User: A tryptophan near the target's C-terminus stands out in this site. What surrounds it? The target is a DUF967 domain protein from Dikarya, possibly a single domain of it: MSSATFKPVAKSPTDLDEILRIEESLVVPHFTTSDAFDLGLLLQTRLADASKPALISIVAPSGLAAPLSPTRTLFQCSARAGVSPDNEVWVARKAQTVFRFGVSSWYMGQKLKGDEKLFAAKFGLSPTDASKYAIHGGAVPVRVKGVEAPVAVVIVSGLSQDEDNGVVVEVLQEWIKTA
The starting antibody Fv is: VH: QVQLQESGAELVRPGASVKLSCKASGYVYPRSPSNWVKQRPGQGLEWIGNINIYDGSTNYNQKFKDKATLTVDKSSNTAYIQLSSPTSEDSAVYYCTRRLLYIFYWGQGTTLTVSA VL: DIQLTQSPALMSASPGEKVTMTCSASSSSNDLYWYQQKPRSSPKPWIYLTSNLASGVPARFSGSGSGTSYSLTISSMEAEDAATYYCQQSINNPLTFGGGTKLELK

In silico complex, binder last:
């Protein structure tokens, strides 16, 4: 008997205006460290029965708003056994994109059609600095009502980039319904 | 994942104090409201109200506003329903249910019998 | 509040028959749920988000619908499918239930 406990992740939109509309709607009334813990566990629950392992991370800026500034981990866990160390590199790279550009790493990828060379050229990035970003889906900003800049980033790495982005958006939308 | 364990069957006299419980186990997700649903023998499902375990906020079906009082103990992740001045019309099975993501989890139900 | 109207209130089917029951909502939603309930048992999640089968539900069941009109279908009735089926809408406040469709084995 087929189980439906793992709901497939809906495809992420590719229309840039729709992506932005969704992300601008992902606004919560507050975002404490307790909120980050509960949201991380909700993501873990969502991904526990996925076919592939995934790394879940929620990070906040730890200081200055300058590009490539340090972050503070609020939550991190594996959804399943088998997450590789490389997933942590992807998490860090995706998070830096969101903090710098204020949009999801999926949005940047769709805007640039996944062209990392174009990304580096457009923003004047050396090869070294370009390697510290990712324009692959899976990192989504968290916004708090009344605060213009994202206060945190929620990241998933381990599924397809479409699914990594889609599951974060889905769980944030669920969070907003219950926050 | 979430498992909801309700308190055992109750047989009470009219007017006696009645408080039923629903304890969630698994990992704790206090943000999802605990809902209470009444079902009289041979009848349908009737929503009584809910309570947010995290902040204690409540919503009541107006039909039950003067009958039911919902409370929580956040530290034990337990929701309670207290029925004021029980009568035979309160004899029913009382279910708790909570949504986690897109699935509602249900307790096993507590049978309350209010004897004449 | 979303009012849910189930039809029919009572129906019967012989083994192998196709069964369809309906749930009409007073306003639009895509978050319709179905429950199966047998005597002396709690309601069991059966279909969630209109068309997704809950764990352990036989593949002969399906759900469909959109807007204000939804249905549960059994492609080929089996004896164990005799039960009361409830639809449910609203995610948080209030939870609203249809009146139920009692399905009996003919």
């Amino acid at each position: 008997m087929s189980s439906a406990t793992f709901k497939p992740v809906a495809k992420s939109p590719t229309d840039l205006d729709e992506i932005l509309r969704i992300e601008e709607s992902l606004v919560v009334p507050h975002f404490t460290t307790s909120d980050a813990f509960d949201l991380g566990l909700l993501l873990q629950t969502r991904l526990a029965d996925a076919s592939k392992p995934a790394l879940i991370s929620i990070v906040a800026p730890s200081g200055l708003a300058a590009p490539l500034s340090p972050t503070r981990t609020l939550f991190q866990c594996s959804a399943r056994a088998g997450v590789s160390p490389d997933n942590e590199v992807w998490v860090a790279r995706k998070a830096q994109t969101v903090f710098r550009f204020g949009v999801s790493s999926w949005y940047m990828g769709q805007k640039l059609k996944g062209d990392e060379k174009l990304f580096a050229a457009k923003f004047g990035l050396s090869p070294t600095d370009a390697s510290k970003y990712a324009i692959h889906g899976g990192a989504v900003p968290v916004r708090v009502k009344g605060v213009e800049a994202p206060v945190a980033v929620v990241i998933v790495s381990g599924l397809s980039q479409d699914e990594d982005n889609g599951v974060v958006v889905e769980v944030l939308q669920e969070w907003i319904k219950t926050a | 994942q979430v498992q909801l364990q309700e308190s055992g069957a109750e047989l009470v006299r009219p007017g006696a104090s009645v408080k039923l419980s629903c304890k969630a186990s698994g990992y704790v997700y206090p943000r999802s409201p605990s809902n209470w649903v009444k079902q009289r023998p041979g009848q349908g499902l009737e929503w009584i109200g809910n309570i947010n375990i995290y902040d204690g906020s409540t919503n009541y079906n107006q039909k039950f506003k003067d009958k039911a009082t919902l409370t929580v103990d956040k530290s034990s992740n337990t929701a309670y329903i207290q029925l004021s001045s029980p009568t035979s019309e309160d004899s029913a099975v009382y279910y708790c249910t909570r949504r986690l993501l897109y699935i509602f989890y249900w307790g096993q139900g507590t049978t309350l019998t209010v004897s004449a | 509040d979303i009012q849910l109207t189930q039809s029919p209130a009572l129906m019967s089917a012989s083994p192998g028959e196709k069964v369809t029951m309906t749930c009409s909502a007073s306003s639009s939603s895509n978050d319709l749920y179905w429950y199966q309930q047998k005597p002396r048992s709690s309601p069991k999640p059966w279909i969630y988000l209109t068309s997704n089968l809950a764990s352990g539900v036989p593949a002969r069941f399906s759900g469909s619908g959109s807007g204000t009109s939804y249905s549960l279908t059994i492609s080929s009735m089996e004896a164990e499918d005799a039960a009361t089926y409830y639809c449910q809408q609203s995610i948080n406040n209030p939870l609203t239930f249809g009146g139920g469709t009692k399905l009996e084995l003919k």

Expert: That is Trp175, in a helical site with Leu41, Leu42 and Thr45, bordered by the acidic Asp35, Asp38 and Glu174. All structures and binding changes here are computed, not measured. Numbering is sequential along each chain. Antibody residues are marked VH or VL, and the rest are the target's. Each mutant is compared with the incumbent, the best design so far.

User: What happens with VH Pro30 to Lys plus VL Ala54 to Leu?

Expert: Predicted affinity increases, making this the incumbent. VH Pro30 only grazes Asp38, whereas lysine forms a salt bridge there, displacing that of VH Arg31. VL Leu54 rests against Ala4, which the smaller alanine hardly reaches, and neighbours gain backbone hydrogen bonds to Ser3 and Thr5. Neither change can be credited alone.

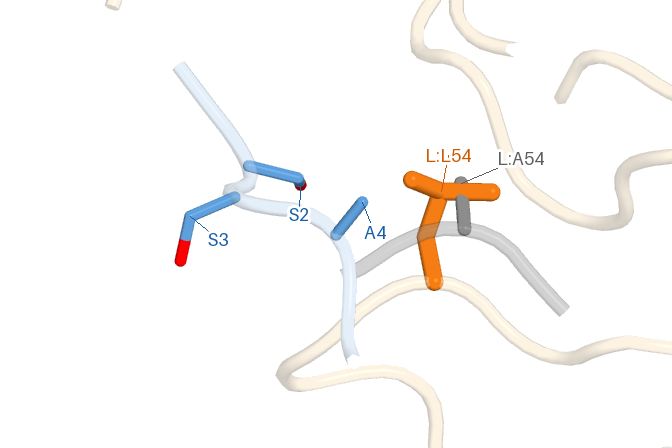
VL Ala54 to Leu near Ser2, Ser3 and Ala4, with the old side chain gray, the new orange and the target blue. The close-ups each come from a single predicted structure, whose polar contacts are dashed; some don't hold up in repeat predictions, and the text doesn't count them.

User: And VH Tyr29 to Lys?

Expert: It is predicted to be highly damaging. The tyrosine lies against Leu42, Trp175 and Thr178, hydrogen-bonding to the last. Lysine has no reliable modelled placement; a charge probably suits this largely nonpolar patch poorly.

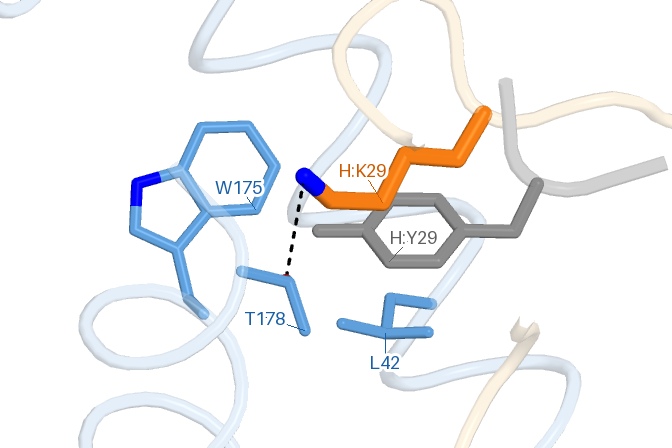
VH Tyr29 to Lys, with Leu42, Trp175 and Thr178.

User: What about VH Tyr102 to Gly?

Expert: Computed binding goes up, and the change is kept. The ring's contacts with Lys7 and Arg46 disappear, and glycine merely brushes Glu174. Some other contacts go too, but VL Asp31 gains a salt bridge with Lys177 and VL Asn52 meets Lys7. Removing bulk may let CDR-H3 settle more comfortably.

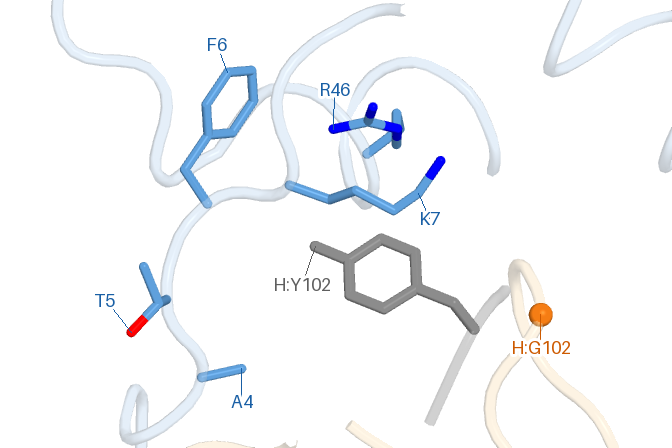
VH Tyr102 to Gly, with Ala4, Lys7 and Arg46.

User: Next door, VH Leu101 to Arg?

Expert: Predicted affinity decreases sharply. Leucine nestles among Leu42, Thr45 and Arg46, while the arginine cannot be placed with confidence. It would presumably bring positive charge into a greasy spot beside Arg46.

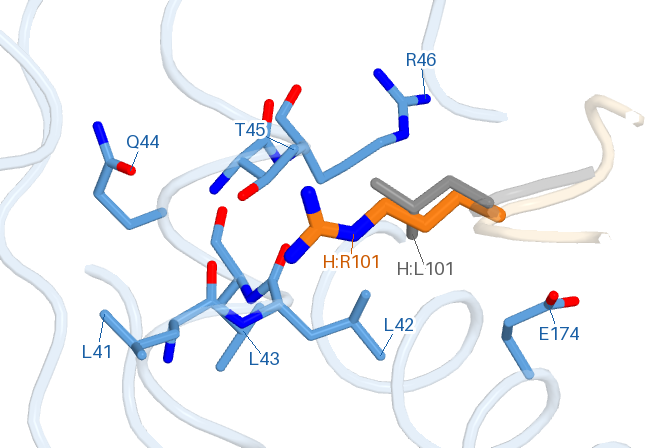
VH Leu101 to Arg, overlaid on the earlier design's pose, with Leu42, Thr45 and Arg46.

User: How does VH Leu101 to Val fare alongside VL Leu49 to Tyr?

Expert: The pair is predicted to be strongly deleterious. The antibody repositions, and valine keeps Leu42 and Arg46 but exchanges Thr45 for Lys7, Glu170, Val171 and Glu174. VL Tyr49 makes no lasting contact, where leucine skims Lys7. Either change could be responsible.

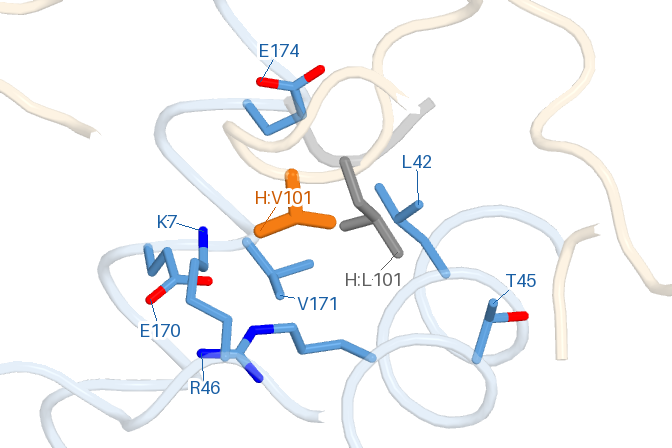
VH Leu101 to Val, with Leu42, Thr45, Arg46 and Val171.

User: What does VH Gly102 to Lys do?

Expert: Computed binding goes down steeply. Lysine leans against Glu170 without forming a salt bridge, and VL Asn52 leaves Lys7. With tyrosine also trailing glycine, this position seems to have little room for a large side chain.

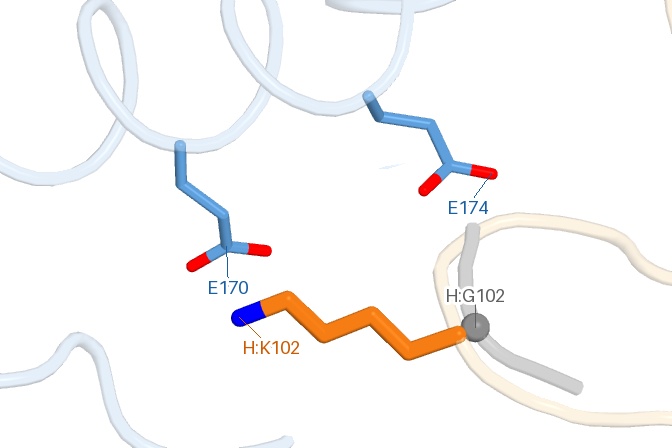
VH Gly102 to Lys, with Glu170 and Glu174.

User: And VH Leu101 to Ala?

Expert: This is predicted to be very harmful, and the modelled arrangement is uncertain. A methyl group is probably too small to fill leucine's space among Leu42, Thr45 and Arg46.

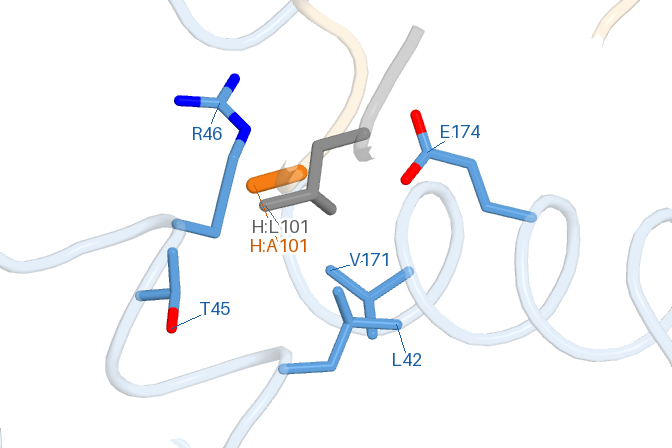
VH Leu101 to Ala, with Leu42, Thr45 and Arg46.

User: What about VL Leu49 to Phe?

Expert: Predicted affinity decreases greatly. Both side chains just skim Lys7, and VL Asn52 loses its contact there, which hardly explains so large a drop. It does suggest that VL Tyr49 may have contributed to the earlier pair's loss.

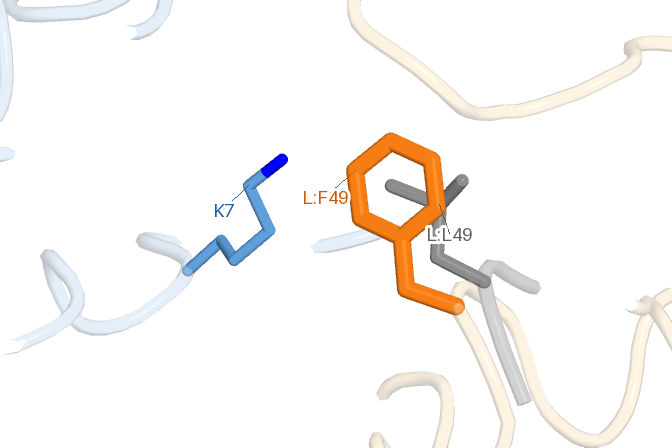
VL Leu49 to Phe, with Lys7.

User: VH Lys30 to Arg?

Expert: The change is predicted to be neutral, so lysine stays. Arginine keeps the Asp38 salt bridge and adds a hydrogen bond to Ser34. Meanwhile VH Arg31 trades contacts with the C-terminal end for salt bridges to Asp35 and Asp38, so gains and losses may cancel.

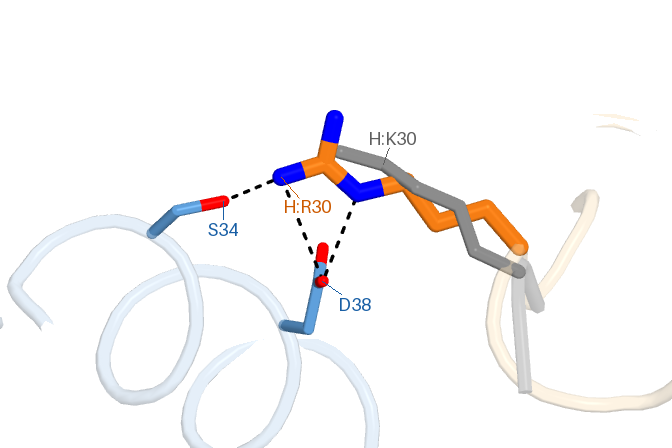
VH Lys30 to Arg, with Ser34 and Asp38.

User: How about VH Leu101 to Phe?

Expert: It is predicted to be severely damaging. The ring keeps Leu42 and Arg46 and reaches Val171 and Glu174, but loses Thr45, and VL Asp31 no longer pairs with Lys177. Taken together, the substitutions here suggest that leucine's shape matters as well as its hydrophobicity.

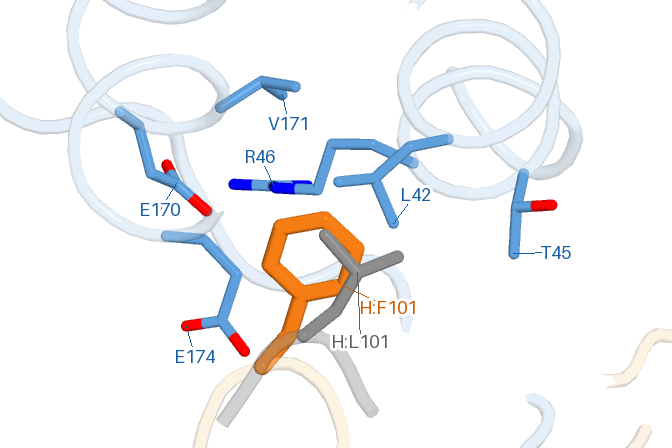
VH Leu101 to Phe, with Leu42, Thr45, Arg46 and Val171.

User: And VH Arg31 to Phe?

Expert: Computed binding goes down. Phenylalanine still lies against Trp175, Thr178 and Ala179, but cannot make arginine's hydrogen bond to the Trp175 backbone. A polar tip probably matters here, although VL Asn52 also lets go of Lys7.

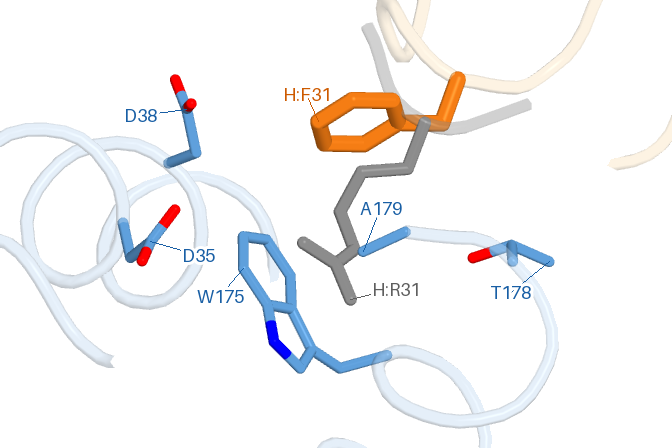
VH Arg31 to Phe, with Asp35, Asp38, Trp175 and Thr178.

User: What of VH Lys30 to Phe?

Expert: That is predicted to be tolerated, with no gain, so the incumbent stands. The Asp38 salt bridge goes, and phenylalanine finds no stable partner. VH Arg31 pairs with Asp35 and Asp38 instead, plausibly compensating. A charge at VH position 30 therefore looks dispensable.

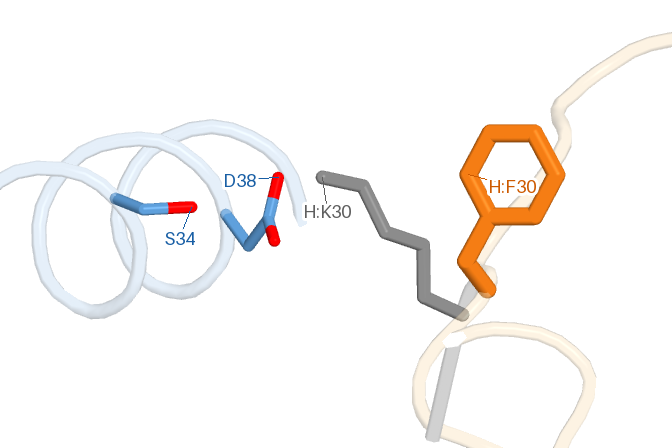
VH Lys30 to Phe, with Ser34 and Asp38.

User: What happens with VH Tyr29 to Val?

Expert: It is predicted to be beneficial and becomes the incumbent. Valine gives up tyrosine's contacts with Leu42, Trp175 and Thr178, and the antibody sits differently. VH Tyr27 leaves Thr45 and gains Phe37, VH Val28 meets Leu41, and VH Arg31 hydrogen-bonds to the Ser34 backbone. A compact, uncharged residue may allow a CDR-H1 fit that lysine does not.

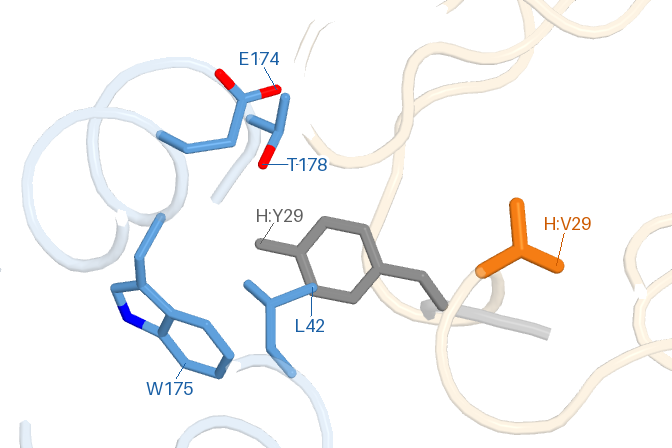
VH Tyr29 to Val, with Leu42, Trp175 and Thr178.

User: And VH Val29 to Tyr together with VH Thr58 to Ile?

Expert: Predicted affinity decreases. Tyrosine regains its old partners, but the new contacts with Phe37, Leu41 and the Ser34 backbone vanish. Neither residue at VH position 58 engages the target consistently. The reversal fits the previous result, though isoleucine's share is unknown.

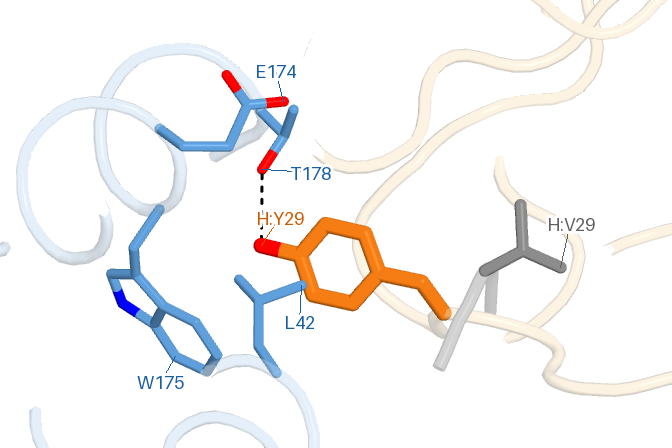
VH Val29 to Tyr, with Leu42, Glu174, Trp175 and Thr178.

User: What about VH Val29 to Tyr with VL Ser29 to Asp?

Expert: Together they are predicted to be neutral, and the incumbent remains. The same exchange of contacts occurs, and VH Tyr27 now also touches Leu42 and hydrogen-bonds to its backbone, perhaps offsetting the loss. Neither serine nor aspartate holds the target, so the contacts leave that change's role unexplained.

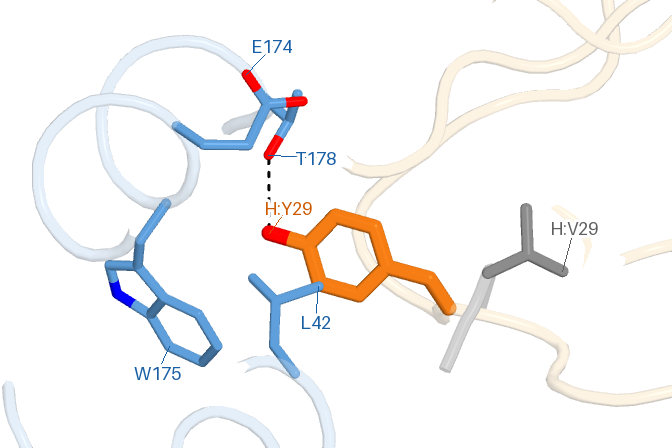
VH Val29 to Tyr, with Leu42, Trp175 and Thr178.

User: Which design is best overall?

Expert: The one carrying VH Tyr29 to Val, VH Pro30 to Lys, VH Tyr102 to Gly and VL Ala54 to Leu. Its predicted affinity is far above the start's, and its interface is confidently modelled. Its sequence is: VH: QVQLQESGAELVRPGASVKLSCKASGYVVKRSPSNWVKQRPGQGLEWIGNINIYDGSTNYNQKFKDKATLTVDKSSNTAYIQLSSPTSEDSAVYYCTRRLLGIFYWGQGTTLTVSA VL: DIQLTQSPALMSASPGEKVTMTCSASSSSNDLYWYQQKPRSSPKPWIYLTSNLLSGVPARFSGSGSGTSYSLTISSMEAEDAATYYCQQSINNPLTFGGGTKLELK

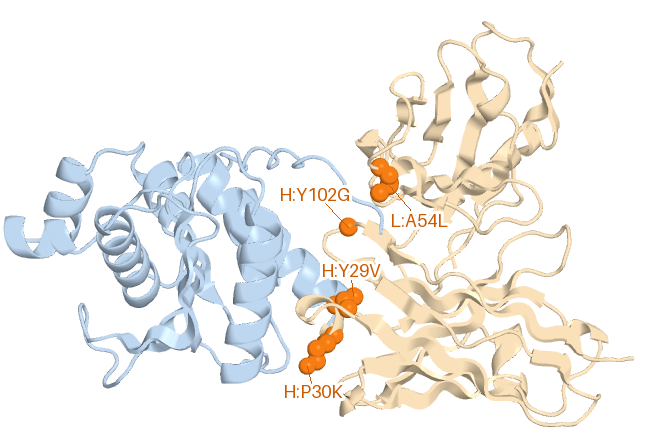
The final complex, with the target pale blue, the antibody pale orange and the changed side chains as orange spheres.

User: So what does this target want from a binder?

Expert: The predictions favor leucine at VH position 101, seated among Leu42, Thr45 and Arg46, followed by glycine, with both backbones hydrogen-bonding to Glu174. In CDR-H1, they favor a compact nonpolar residue at VH position 29, with VH Tyr27 and VH Val28 covering Phe37 and Leu41. VH Arg31 supplies a long, positive side chain that lies along Trp175 and pairs with Asp35 and Asp38, while VH position 30 is permissive.

Salt bridges from VH Arg99 to Glu174 and from VL Asp31 to Lys177, plus CDR-L2 contacts with the target's N-terminus, complete the modelled interface, though none is tested in isolation. The predictions argue against replacing VH Leu101, large side chains at VH position 102, lysine at VH position 29, and aromatic rings at VH position 31 or VL position 49.